The starting design is a nanobody that sits against a strand of its target, a catechol 2,3-dioxygenase-like lactoylglutathione lyase family enzyme from Actinomycetes, and holds it with the CDR2 and CDR3 loops. All structures and binding effects here are computed rather than measured, so they may be mistaken.

Target sequence: MIPTLAGVHHLKLPVSDLARSVDWYRTRLGYTVAVEFHEQGVLMGVGLRHPAGGPMLALRLYPEKAAAAAGFDYFSIGVPDKQAMEALAEHLDALGDSHAGVHFATTGWILPELHDPDGHEIRFYTIESHTALGEDTLRVDNPRETAEARERDGHTPQGSA

Starting nanobody: EVQLVESGGGLVKPGGSLRLSCAASGFTLSDYLMAWFRQAPGKEREFVSAIYRLGVTNYADSVKGRFTISRDNAKNSLYLQMNSLRAEDTAVYYCAANDGSLGTTDLGSFDVWGQGTLVTVSS

The predicted pose of the binder on its target:
Amino acid sequence: MIPTLAGVHHLKLPVSDLARSVDWYRTRLGYTVAVEFHEQGVLMGVGLRHPAGGPMLALRLYPEKAAAAAGFDYFSIGVPDKQAMEALAEHLDALGDSHAGVHFATTGWILPELHDPDGHEIRFYTIESHTALGEDTLRVDNPRETAEARERDGHTPQGSA
Amino acid sequence: EVQLVESGGGLVKPGGSLRLSCAASGFTLSDYLMAWFRQAPGKEREFVSAIYRLGVTNYADSVKGRFTISRDNAKNSLYLQMNSLRAEDTAVYYCAANDGSLGTTDLGSFDVWGQGTLVTVSS
């Protein structure tokens, strides 16, 4: 029998500058600070919670690991539907953030190529499924929309490097 | 010795404003998670606002948009600007500091407390 587990407790990302990254996740994604982590009197991490729920996102001060981990989309943040995803894209545009826009993916829509201050791709996926919407409209996106945005390999676009 | 001393409480009409101050001595305020709590008669002490070591602020839903927490590191002081005051804001307001390795705003995580300053909002 597998011992009792409780699922994902938290997600962790290494960052090079705690204040900068906390501000980024607060202003772009609506995270709030729940806890500060100190080691021997030194602030080494911040735990963020989202008002909509989900596991805590822990930011860990570790510049070398942050550089090594850049560019990969380790997880996706849920967005209710396409309309909400389009609103997110407008919000990011107003803040001046680069991203690839809303793309048609295997089961829903994604917003790829948003990168946090350390280059971690923060990817979004809709809860709404386009495959339930009469799917003779499922097709390959145009080149711009289908860059690395279809879910063929997450962050690893053909032009990555 | 480590101390927090609140001041600035008083009587104010609904819709008015008041600024609370908290002077810290015996420690550097910016090294701590600092918070304001309040306790109305017959009620439990409740969270009002916090400022983390990083400078990020949090607010209880009941005070968001009306209250502003700040600190002045040169004066080693914490402030709470209270605007658009309501009768339900009547309480003793406490300044508190958390010096632990785990900085949360849970009531029990605060080790240093002031004596409190009374705010009465009444017409």

Numbering runs sequentially along each chain and follows no antibody scheme. The target strand spans V33 to H38. In the binder's CDR2, Y52 and N58 hydrogen-bond to the backbone of target V33, the backbones of R53 and L54 bond to target E36, and V56 rests on target R26 and V33. In CDR3, S101 and G103 pair backbone to backbone with target H38 and E36, respectively, while L102 lies against target V35 and F37, and T104 against V35. Each trial edits the binder and is compared with the baseline, the best design up to that point.

Trial 1 changes G to R at position 103, where glycine offers only its backbone bond to target E36. The modelled interaction gets much stronger. Arginine keeps that bond, and it both lies against target H38 and hydrogen-bonds to it. Binder R53 also gains a bond to the backbone of target G41. The likely benefit is that a long side chain reaches surface that glycine leaves unused. R103 joins the baseline.

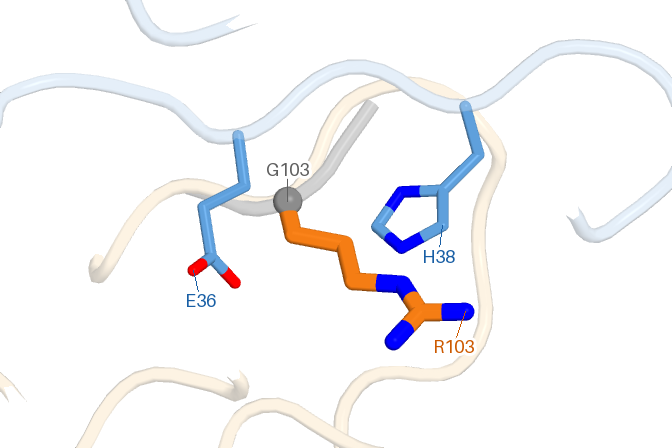
G to R at position 103, with the old residue in gray, the new side chain in orange, and target E36 and H38 in blue. Dashes in these pictures mark polar contacts in a single prediction; only those that persist from model to model count as bonds in the text.

Trial 2 combines N to V at position 58 with R to S at position 103. The asparagine bonds to the backbone of target V33, and the arginine engages target E36 and H38. The calculation strongly disfavors the pair and finds no reliable placement for the binder. Valine's side chain cannot hydrogen-bond and serine has little reach, so either edit could be responsible.

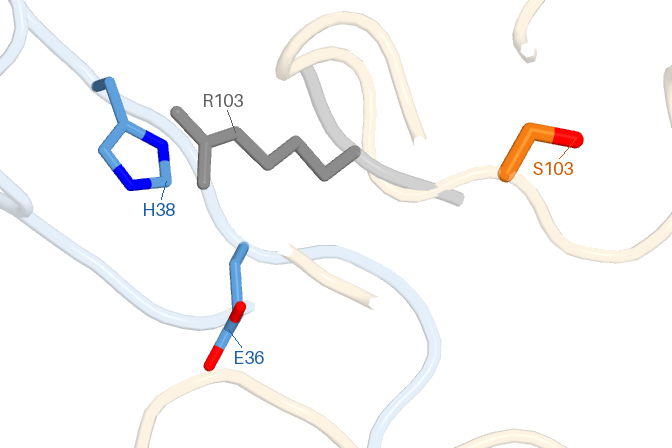
R to S at position 103, overlaid on the baseline pose beside target E36 and H38.

In trial 3, the edit is L to R at position 54. Leucine nestles against target L18, A19 and L43 while its backbone bonds to E36. The modelled interaction becomes far weaker, and the pose is too uncertain to read contacts from. A charged group is probably costly to bury among these nonpolar residues, because it must give up its surrounding water.

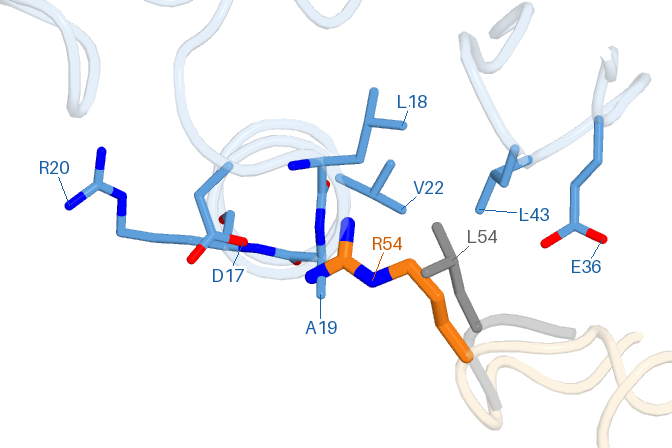
L to R at position 54, overlaid on the baseline pose among target residues including L18, A19, E36 and L43.

Trial 4 offers the same nonpolar patch a ring, with L to Y at position 54. This is heavily disfavored by the calculation, and no dependable pose emerges. Since tyrosine is uncharged, size and shape may matter here too: both replacements are longer than leucine, as well as more polar.

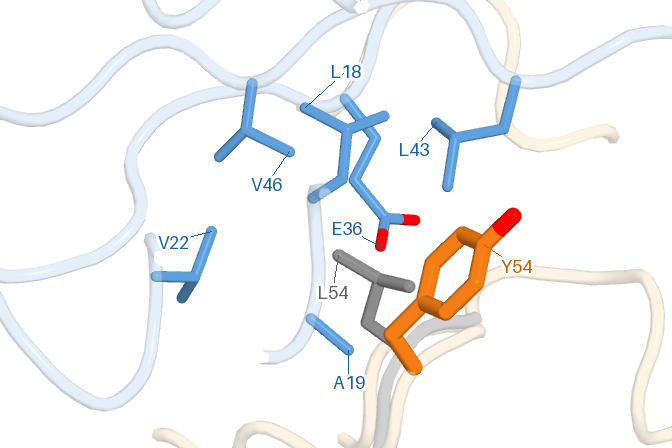
L to Y at position 54, overlaid on the baseline pose near target L18, A19, V22 and L43.

Trial 5 makes the edit Y to A at position 52. Tyrosine lies against target V33 and E36 and bonds to the V33 backbone. The modelled interaction weakens sharply, leaving the binder's placement unresolved. Alanine removes the ring and its hydroxyl together, so the result suggests that this side chain matters without telling us which part.

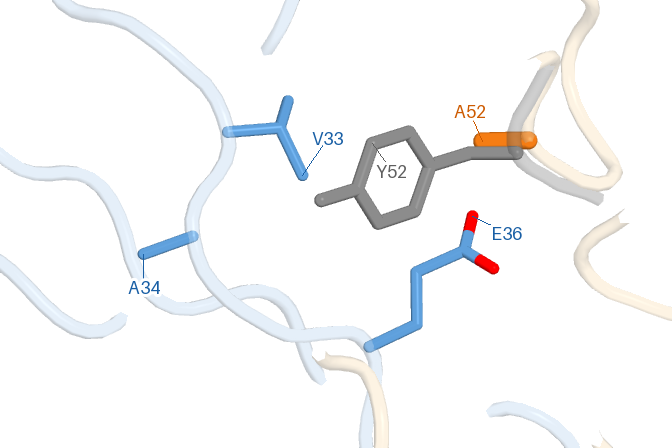
Y to A at position 52, overlaid on the baseline pose with target V33, A34 and E36.

Trial 6 turns to S to V at position 101, where serine pairs its backbone with that of target H38. The calculation is essentially indifferent. Valine preserves the pairing and adds contact with target F37, a reminder that an extra contact need not bring a predicted gain. The baseline keeps serine.

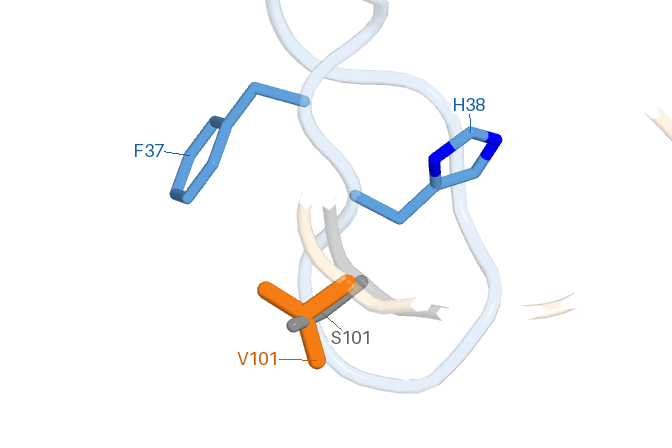
S to V at position 101, with target F37 and H38.

Trial 7 puts a long, charged side chain at that same backbone contact, with S to R at position 101. The modelled interaction is about as strong as before, and the baseline stands. Arginine makes just the backbone bond to target H38, which suggests that this position contributes mainly through its main chain.

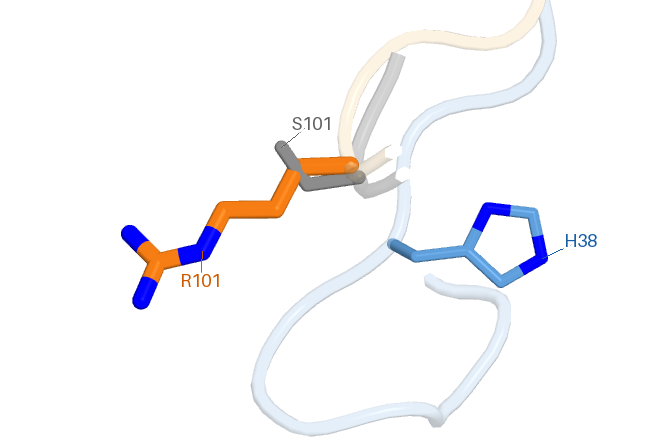
S to R at position 101, beside target H38.

Trial 8 joins L to N at position 54 with R to W at position 103. Leucine covers the target patch around A19 and L43, and arginine meets target E36 and H38. The variant is strongly disfavored by the calculation and has no trustworthy pose. Polar asparagine may suit the patch poorly, and rigid tryptophan may not reproduce arginine's fit, but their effects cannot be separated.

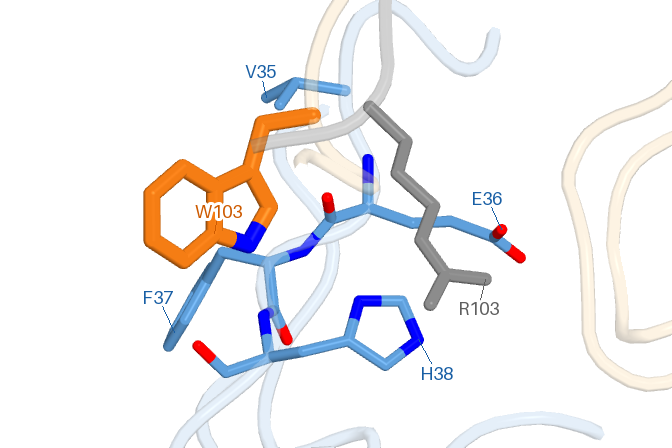
R to W at position 103, overlaid on the baseline pose along target V35 to H38.

Trial 9 changes Y to W at position 52, replacing the ring that touches target V33 and E36 and bonds to the V33 backbone. The modelled interaction gets stronger. Tryptophan loses the hydrogen bond but spreads across target V33, A34, V35 and E36. Broader coverage of the strand apparently outweighs the lost bond, and W52 is carried forward with R103.

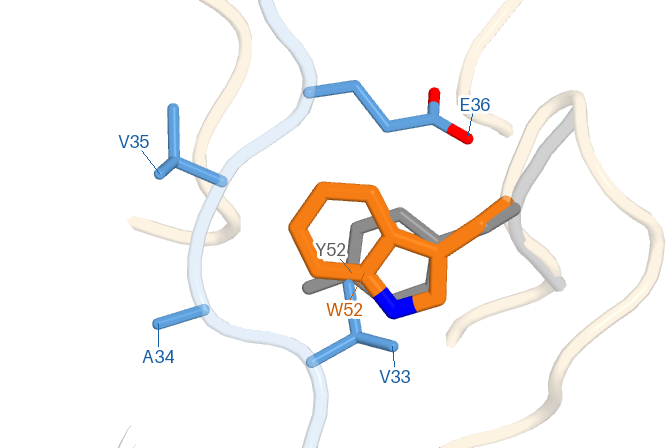
Y to W at position 52, with target V33, A34, V35 and E36.

In trial 10, W to K at position 52 replaces the ring lying along target V33 to E36. The calculation disfavors this by a wide margin and cannot settle on a pose. Lysine is long, but its flexible, charged chain is probably a poor substitute for a flat aromatic face.

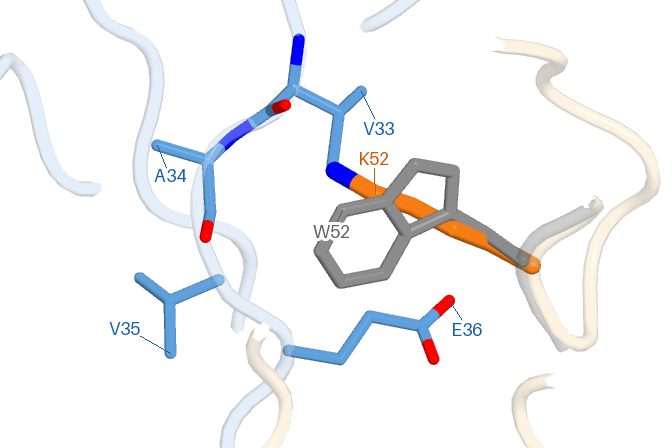
W to K at position 52, overlaid on the baseline pose along target V33 to E36.

Trial 11 pairs R to Y at position 53 with L to I at position 102. Arginine bonds to target H38 and the G41 backbone, and through its own backbone to E36. Leucine touches target V35 and F37. The combination is favored by the calculation, and both edits enter the baseline. Y53 keeps the E36 bond and trades the others for packing against target H38 and L43. I102 touches only target F37, and binder L54 loses contact with target L18. The new aromatic packing may repay these losses, although neither edit is tested alone.

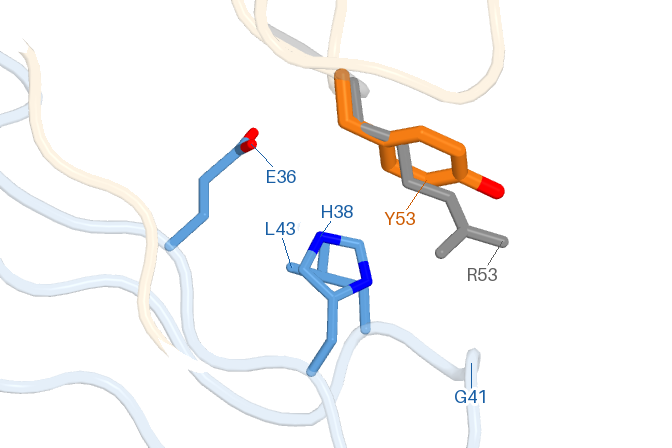
R to Y at position 53, with target E36, H38, G41 and L43.

Trial 12 makes the edit Y to P at position 53, where the ring rests on target H38 and L43 and the backbone bonds to E36. The modelled interaction is much weaker. Proline merely touches target E36, and both it and neighboring binder L54 lack the earlier backbone bonds to that residue. Proline has no amide hydrogen to donate and restricts backbone angles, which could explain why the damage spreads next door.

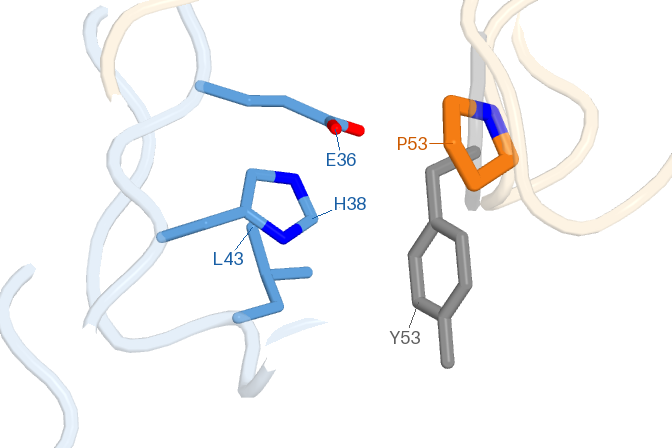
Y to P at position 53, with target E36, H38 and L43.

Trial 13 combines W to R at position 52 with R to Q at position 103. Tryptophan covers target V33 to E36, while arginine holds target E36 and H38. The calculation strongly disfavors the result, and the binder's position is uncertain. Losing the aromatic face is a plausible cause, as in trial 10, but the shorter glutamine could also contribute.

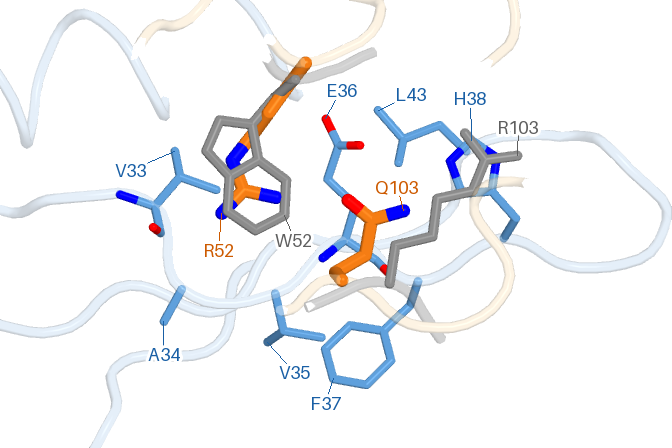
W to R at position 52 and R to Q at position 103, overlaid on the baseline pose with target V33 to H38 and L43.

Trial 14 brings together W to K at position 52 and G to Y at position 100. Tryptophan lies along the target strand, whereas glycine only grazes target H38. The modelled interaction falls off steeply, with no credible pose. The lysine edit caused a large drop by itself in trial 10, so this pair says little about the tyrosine.

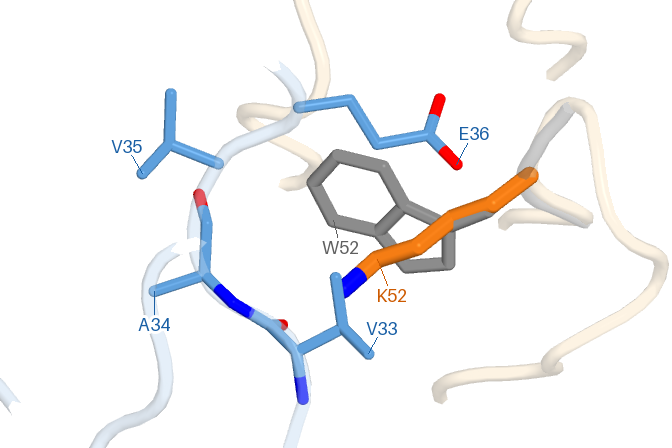
W to K at position 52, set on the baseline pose beside target V33, A34, V35 and E36.

Trial 15 restores a starting residue with R to G at position 103, where arginine contacts target H38 and pairs with the E36 backbone. The edit is heavily disfavored by the calculation. Glycine retains the backbone pairing but loses the packing and hydrogen bond at H38. This mirrors trial 1 and suggests that arginine's side chain still matters after the intervening edits.

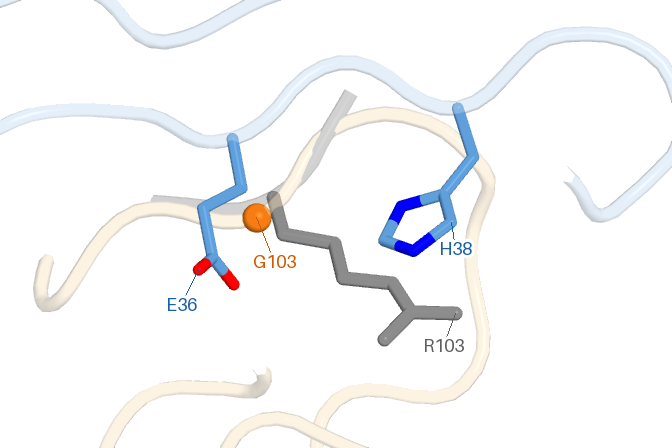
R to G at position 103, with target E36 and H38.

In trial 16, the edit is S to N at position 101, the backbone partner of target H38. The modelled interaction hardly changes, so serine stays. Asparagine keeps the bond and also leans against H38. As with valine and arginine, the shared backbone contact seems to be what counts.

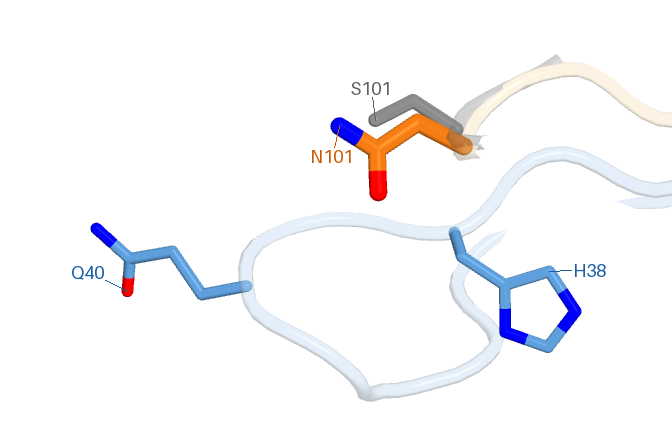
S to N at position 101, with target H38 and Q40.

Trial 17 changes G to L at position 100, where glycine makes only glancing contact with target H38. The calculation strongly disfavors it and gives no reliable pose. So faint a contact does not explain the drop. Perhaps the loop needs backbone angles that glycine adopts easily, or has no room for a large side chain.

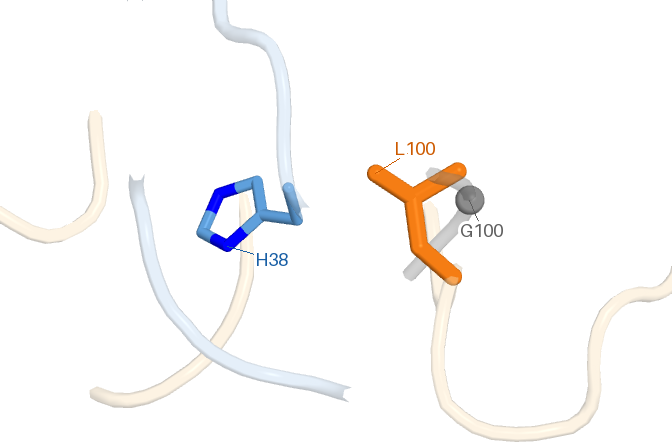
G to L at position 100, overlaid on the baseline pose near target H38.

Trial 18 couples W to I at position 52 with S to Q at position 101. Tryptophan spans target V33 to E36, and serine pairs with target H38. The modelled interaction gets far weaker. Isoleucine reaches target V33 and E36 but misses A34 and V35, while glutamine preserves the backbone bond. Given the tolerance seen at position 101, the missing ring is the likelier cause, though neither edit is isolated.

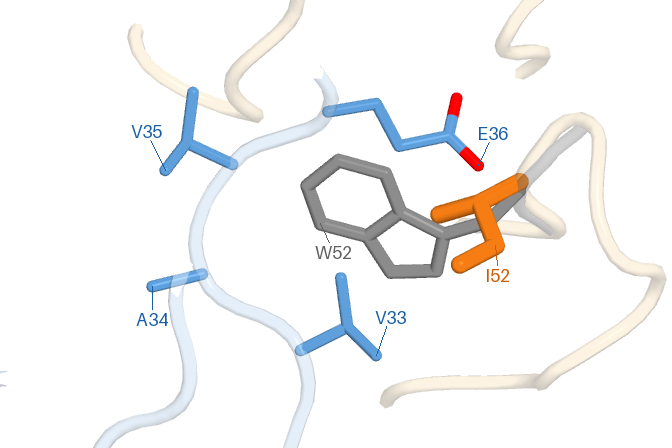
W to I at position 52, with target V33, A34, V35 and E36.

The best design overall is the baseline from trial 11, which carries Y to W at position 52, R to Y at position 53, L to I at position 102 and G to R at position 103. The calculation favors it greatly over the start and predicts its interface with confidence.

Its sequence is: EVQLVESGGGLVKPGGSLRLSCAASGFTLSDYLMAWFRQAPGKEREFVSAIWYLGVTNYADSVKGRFTISRDNAKNSLYLQMNSLRAEDTAVYYCAANDGSIRTTDLGSFDVWGQGTLVTVSS

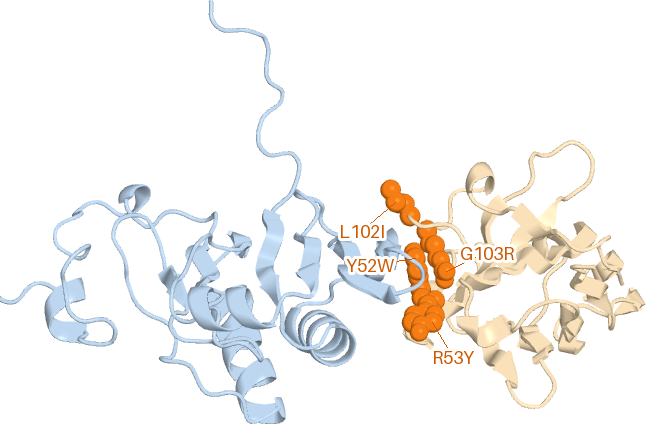
The whole final complex, with the target in pale blue, the binder in pale orange and the side chains that differ from the start as orange spheres.

Against this target, the predictions favor a binder that hydrogen-bonds along the V33 to H38 strand and covers it with well-fitted side chains. The backbones of binder positions 53, 54 and 103 hold target E36, and that of position 101 holds target H38. On that foundation, position 52 does best with a broad aromatic ring, tryptophan ahead of tyrosine. Position 54 favors leucine, which in the final model meets target A19, V22 and L43, and position 103 favors arginine reaching target H38. Binder Y53 and I102 are favored as a pair, while position 101 accepts varied side chains with no clear gain. Binder V56, N58 and T104 complete the interface, but their individual preferences are untested.

The predictions argue against small or positively charged residues at position 52, long and more polar replacements at 54, proline at 53, glycine at 103 and a bulky residue in place of glycine at 100.